Scientist: The target is an MPN domain-containing protein from Chloroflexota, or possibly one domain of it: MTAELILTEDQVREMIAHAQSALPNEACGLLGGRTGRVQAVYPGANAERSPVRYRMDPQEQLRAMDAIELAGRDVVGIFHSHPQGPPVPSPTDLAQAYYPDAVYIILARQGTGEWQIRGYNLSNGQSRKVALRVESASRLANRKRRSD

The starting design is a 65-residue minibinder: RRSEFVAIFRLYFRRFRRLERRARRARRSAGPSESARIAAKYRAKMKILLPLLPQLIEEFKKAQQ

The predicted pose of the binder on its target:
Amino acid sequence: MTAELILTEDQVREMIAHAQSALPNEACGLLGGRTGRVQAVYPGANAERSPVRYRMDPQEQLRAMDAIELAGRDVVGIFHSHPQGPPVPSPTDLAQAYYPDAVYIILARQGTGEWQIRGYNLSNGQSRKVALRVESASRLANRKRRSD
Amino acid sequence: RRSEFVAIFRLYFRRFRRLERRARRARRSAGPSESARIAAKYRAKMKILLPLLPQLIEEFKKAQQ
């Protein structure tokens, strides 16, 4: 089954900034929102401190889940990065996918190039691509673009 | 610190109880097929929450060393 997840440019930039700051290690975090739409990014620390594995710090994960629910939202996505790997789920990612209803977003940087972002549903040891639709706000509404 | 872990464990069990209460309330007002969907939804959320407890306990033990 193919699903779509809508994000804003600012949300994508937040995930990339977090992935960049964690190099050379994998970054991770949660996405809060409503079905099909991300409303907030919740970056987390990688408790593994590893360039090839991630596990979100459990206290931060719990706090993020609490913040998401208090905002009247759901966990709609989980993201992590592959600093030196392809933008596809690893066998470990498939084996440890505990969020069957959420979209897994993989941010991958090959070499020193730009970050690529891909979405998946991961369940039953299998992956299915999820289209990521990145909405651009008007130039006047995009404060991060003006402040950069 | 011990006070930070007390707060974290209180948060964990509050989240757990809240999910249980929400599942019960939603199912009471639903027909059979909708009740099954609601149960599956809250089971998925519980699968995320349950593994955090042993991880939090391990973090607390490390902080006591």

Where do they meet?

Colleague: Two binder helices lie against a helical stretch of the target, P58 to L70, and nearby residues including R55, D74 and Y99. The site offers nonpolar surface at P58, L62 and M65, and negative charge at D66, E69 and D74. All structures and binding effects here are computed, and none of these binders has been made or tested.

Scientist: Each step is compared with the best design so far. What does F5→E do?

Colleague: It is predicted to bind far more weakly, with no reliable pose. F5, in the first helix, only grazes the target's Q59, so contacts explain little. The ring may support the binder's own fold.

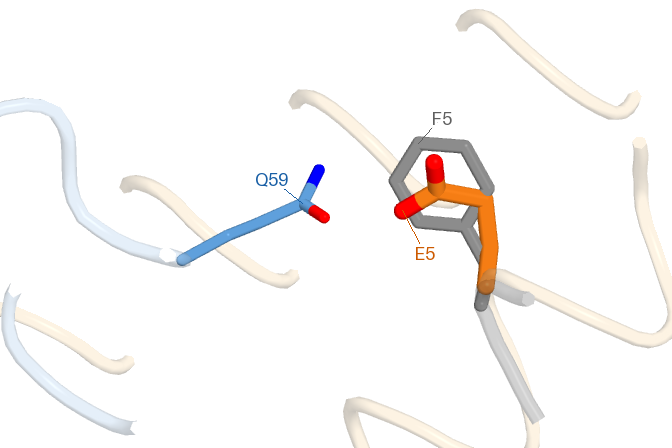
F5→E overlaid on the earlier pose near target Q59, with the old side chain gray, the new orange and the target blue. Dashes in these pictures mark polar contacts in a single prediction; some don't hold up in repeat predictions, and the text doesn't count them.

Scientist: And R18→P?

Colleague: That is expected to hurt badly, leaving the pose uncertain. R18 forms a salt bridge with the target's E69. Proline removes the charge and, lacking a backbone NH, probably disrupts the first helix.

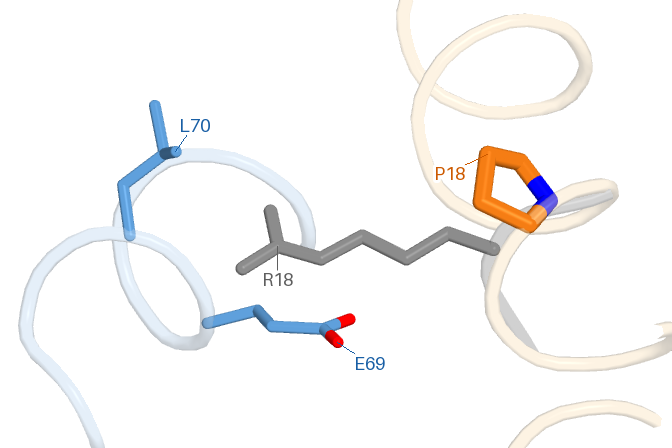
R18→P overlaid on the earlier pose, beside target E69 and L70.

Scientist: What about L52→K, in the second helix?

Colleague: It greatly underperforms in silico and finds no dependable placement. L52 nestles among the target's P58, Q61 and L62, where a charge would likely be costly to bury.

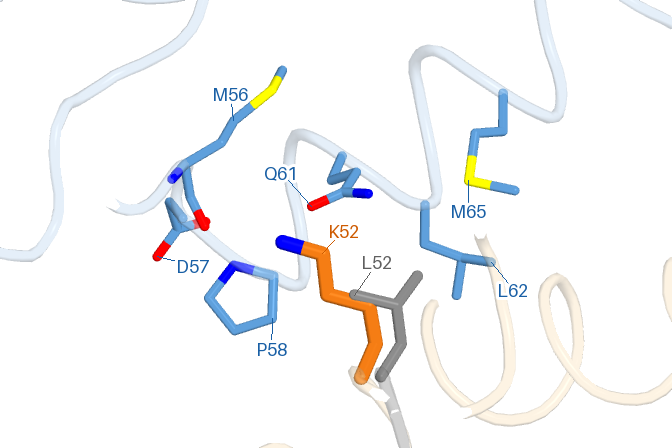
L52→K overlaid on the earlier pose, among target P58, Q61, L62 and M65.

Scientist: And the uncharged L52→N?

Colleague: Predicted binding is again far weaker, and the pose unresolved. Both polar replacements fare poorly, suggesting that this patch needs a nonpolar partner.

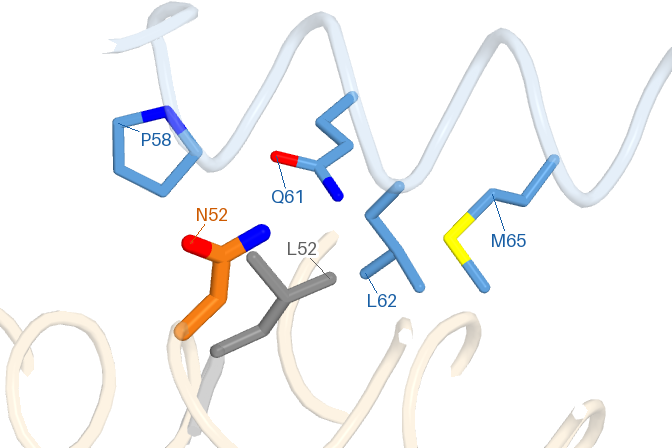
L52→N overlaid on the earlier pose, with target P58, Q61, L62 and M65.

Scientist: How does L49→P fare?

Colleague: It is expected to hurt severely, with no trustworthy pose. L49 rests on the target's M65, and proline may both spoil that packing and bend the second helix.

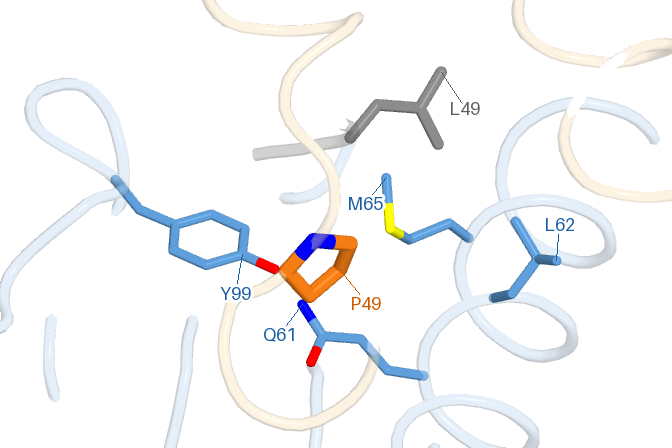
L49→P overlaid on the earlier pose, near target M65 and Y99.

Scientist: What happens with R15→P?

Colleague: The variant is predicted to bind much more weakly, and its placement is uncertain. R15 bridges to the target's D66 and E69. Proline cannot, but it also strains the first helix, so this doesn't show that the charge is needed.

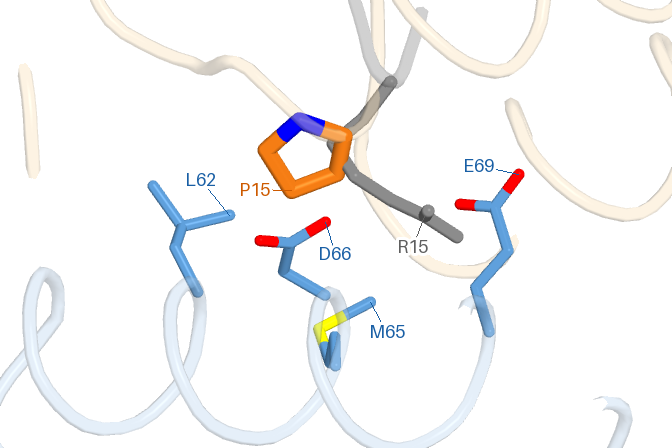
R15→P with target L62, M65, D66 and E69.

Scientist: And E59→F?

Colleague: It underperforms in silico, without a convincing pose. The binder's E59, in the second helix, sits near the target's like-charged D57. Removing that repulsion might seem helpful, so the contacts don't explain the result.

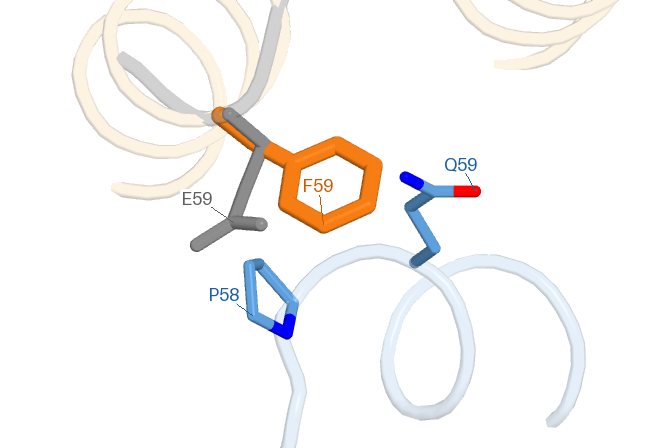
E59→F overlaid on the earlier pose, beside target P58 and Q59.

Scientist: What about R14→Y?

Colleague: It is expected to hurt, and the pose is in doubt. R14, in the first helix, has no stable target contact here, though its charge may complement the acidic surface from a distance.

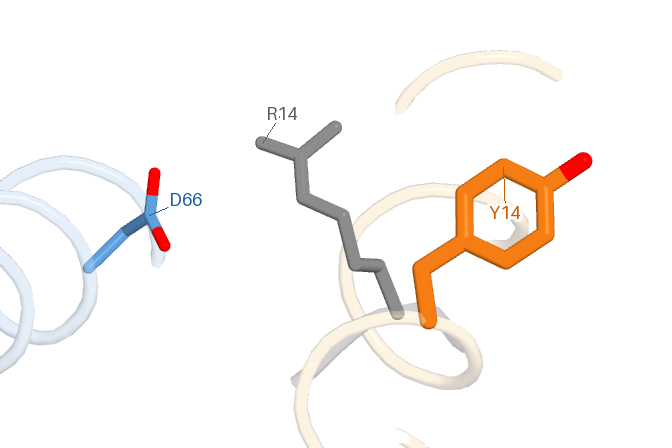
R14→Y near target D66.

Scientist: And P51→K?

Colleague: This one is predicted to bind far more tightly. P51 makes no lasting target contact, whereas lysine lies against the target's Y98. Its long hydrocarbon stem suits an aromatic ring, and removing proline may also steady the second helix. K51 is carried forward.

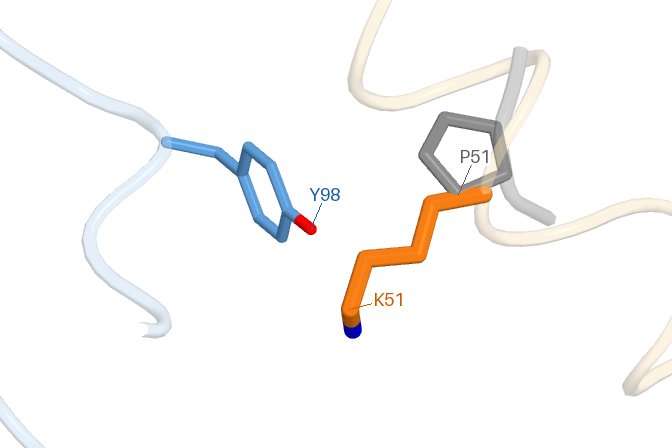
P51→K beside target Y98.

Scientist: With K51 in place, what does Q55→I do?

Colleague: It underperforms by a wide margin in silico. The binder's Q55, in the second helix, hydrogen-bonds to the target's R55 and touches both it and P58. Isoleucine keeps only the P58 contact, while the binder's I8 and L52 lose the target's L62. The amide may help seat the whole interface.

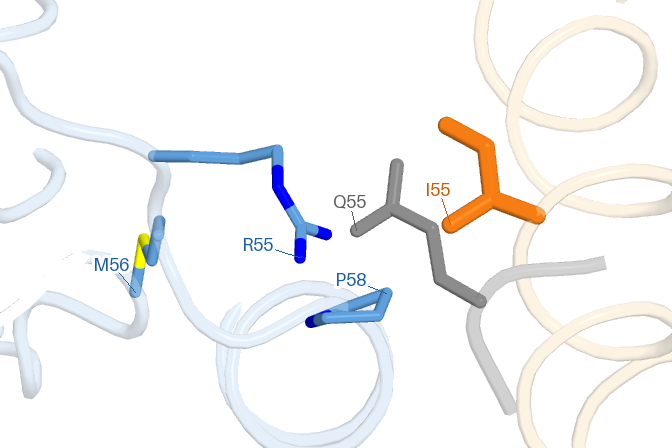
Q55→I with target R55, M56 and P58.

Scientist: How about R15→L?

Colleague: The prediction is tighter binding. Leucine gives up the salt bridges to the target's D66 and E69, but still lies against both and adds M65. The binder's L19 now touches E69, and its K45 forms a salt bridge there. Although the binder's I8 and Q55 lose some packing, nonpolar cover for M65 seems worth the trade. L15 joins K51 in the best design so far.

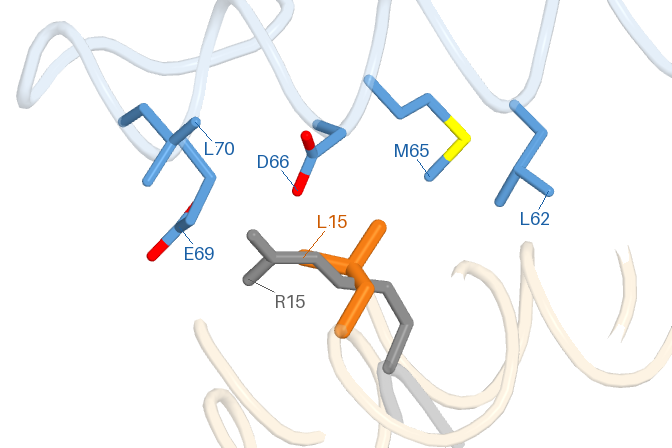
R15→L among target L62, M65, D66, E69 and L70.

Scientist: What does L52→F give?

Colleague: Weaker predicted binding. The ring meets the same target P58, Q61 and L62, and the binder's I8 gains contacts. But the binder's Q55 and E59 lose hydrogen bonds to the target's R55 and Q59, respectively, and its L56 leaves Q59. The extra bulk may displace that end of the helix.

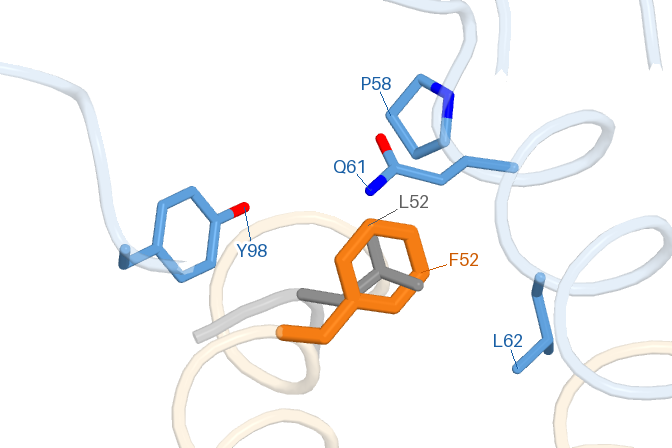
L52→F with target P58, Q61, L62 and Y98.

Scientist: And I48→V?

Colleague: It performs about the same in silico. Both side chains reach from the second helix to the target's M65 and Y99, so one carbon seems dispensable. I48 stays.

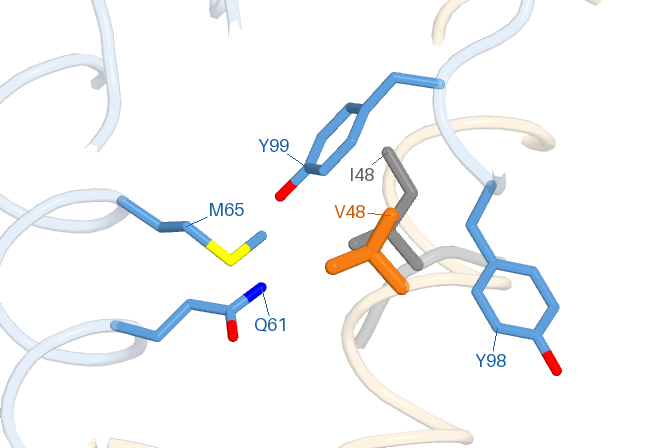
I48→V near target M65 and Y99.

Scientist: What about L56→F?

Colleague: It is expected to hurt. L56, in the second helix, covers the target's P58 and Q59, and phenylalanine adds L62. However, the binder's E59 loses its packing on P58 and its hydrogen bond to Q59, perhaps nudged away by the ring.

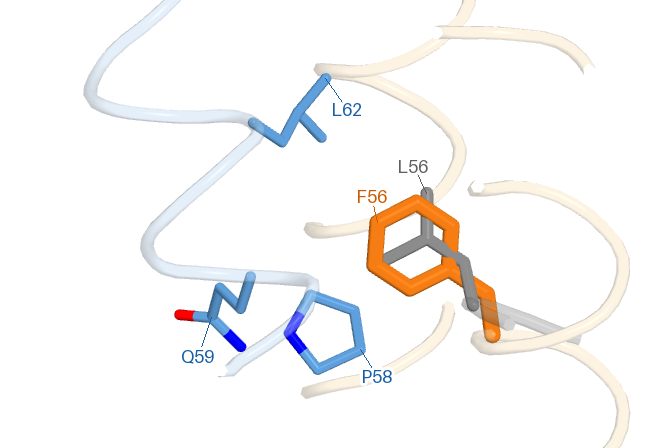
L56→F with target P58, Q59 and L62.

Scientist: And L11→F, in the first helix?

Colleague: That is predicted to bind more weakly. It keeps leucine's contacts with the target's L62 and D66 and adds R63, while the binder's R22 gains a salt bridge to the target's D74. Those gains don't explain the decline; the ring may simply fit less well.

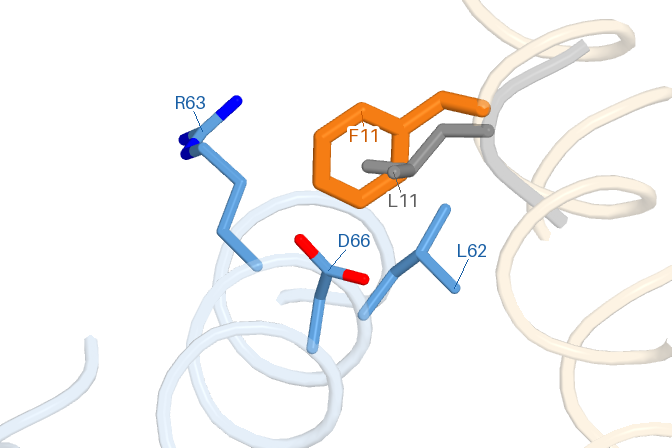
L11→F beside target L62, R63 and D66.

Scientist: How does L15→N do?

Colleague: It underperforms in silico. Asparagine touches the target's L62 and hydrogen-bonds to both the side chain and backbone of D66, but loses M65 and E69. Leucine's packing appears more valuable, and asparagine is also a poorer helix former.

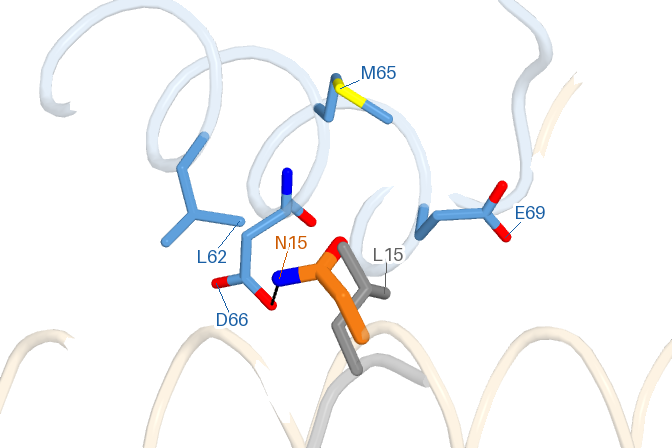
L15→N with target L62, M65, D66 and E69.

Scientist: What of I8→F?

Colleague: Much weaker binding is predicted. I8, in the first helix, touches the target's Q59. Phenylalanine adds R63, and the binder's Q55 regains packing against the target's R55. The contacts leave the loss unexplained, though crowding is possible.

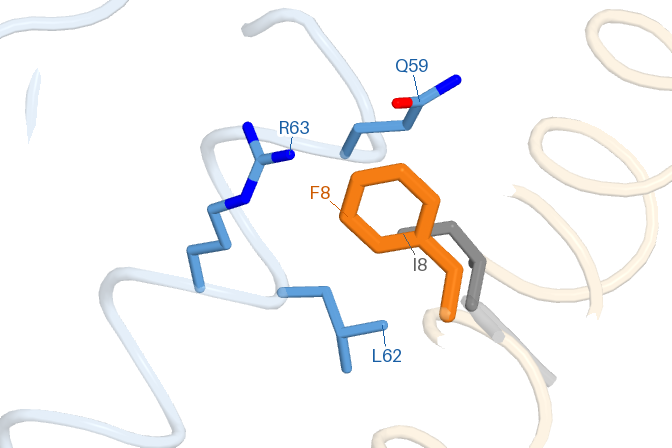
I8→F near target Q59, L62 and R63.

Scientist: And L56→Q?

Colleague: It is expected to hurt greatly. Glutamine still touches the target's P58 and hydrogen-bonds to its backbone, but leaves Q59. The binder's Q55 and E59 lose their hydrogen bonds, and new contacts from its R18 and R22 apparently don't compensate. Leucine's size and nonpolar character both seem to matter here.

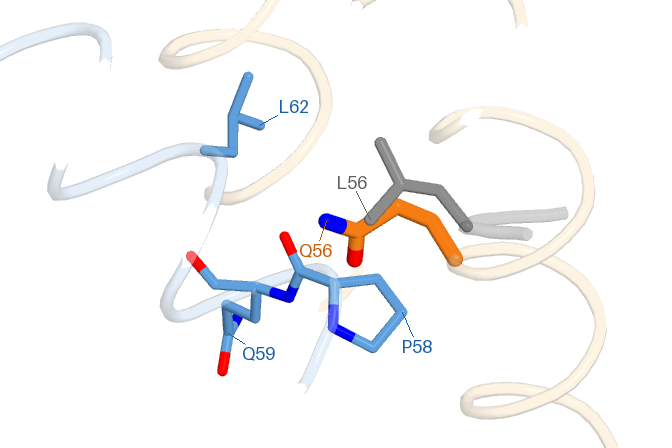
L56→Q with target P58, Q59 and L62.

Scientist: Which design is best overall?

Colleague: The one carrying R15→L/P51→K. It far outperforms the start in silico, with a confidently modelled interface: RRSEFVAIFRLYFRLFRRLERRARRARRSAGPSESARIAAKYRAKMKILLKLLPQLIEEFKKAQQ

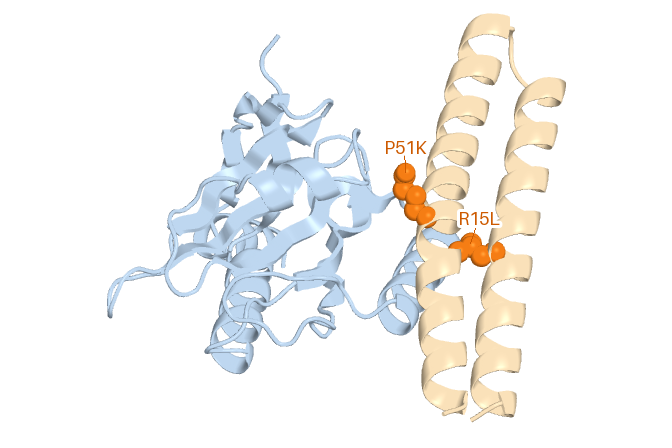
The final complex, with the target pale blue, the binder pale orange and the changed side chains as orange spheres.

Scientist: So what does this target want from a binder?

Colleague: The predictions favor medium-sized aliphatic side chains at the center. That means binder L52 and L56 over the target's P58, L11 on L62, I8 on Q59, and L15, L49 and isoleucine or valine at 48 around M65. The binder's Y12 also covers L62.

Around these, they favor binder K51 against the target's Y98 and binder Q55 hydrogen-bonding to the target's R55, with E59 retained. In the final model, the binder's basic R14, R22, K41 and K45 pair with the acidic D66, E69 and D74, though only R14 among them is varied.

They disfavor proline within the binder's helices, polar side chains at 52 and 56, asparagine at 15, and phenylalanine at 8, 11, 52, 56 or 59. They also favor keeping F5 and R14 over the replacements tried. Extra contacts alone don't ensure tighter predicted binding.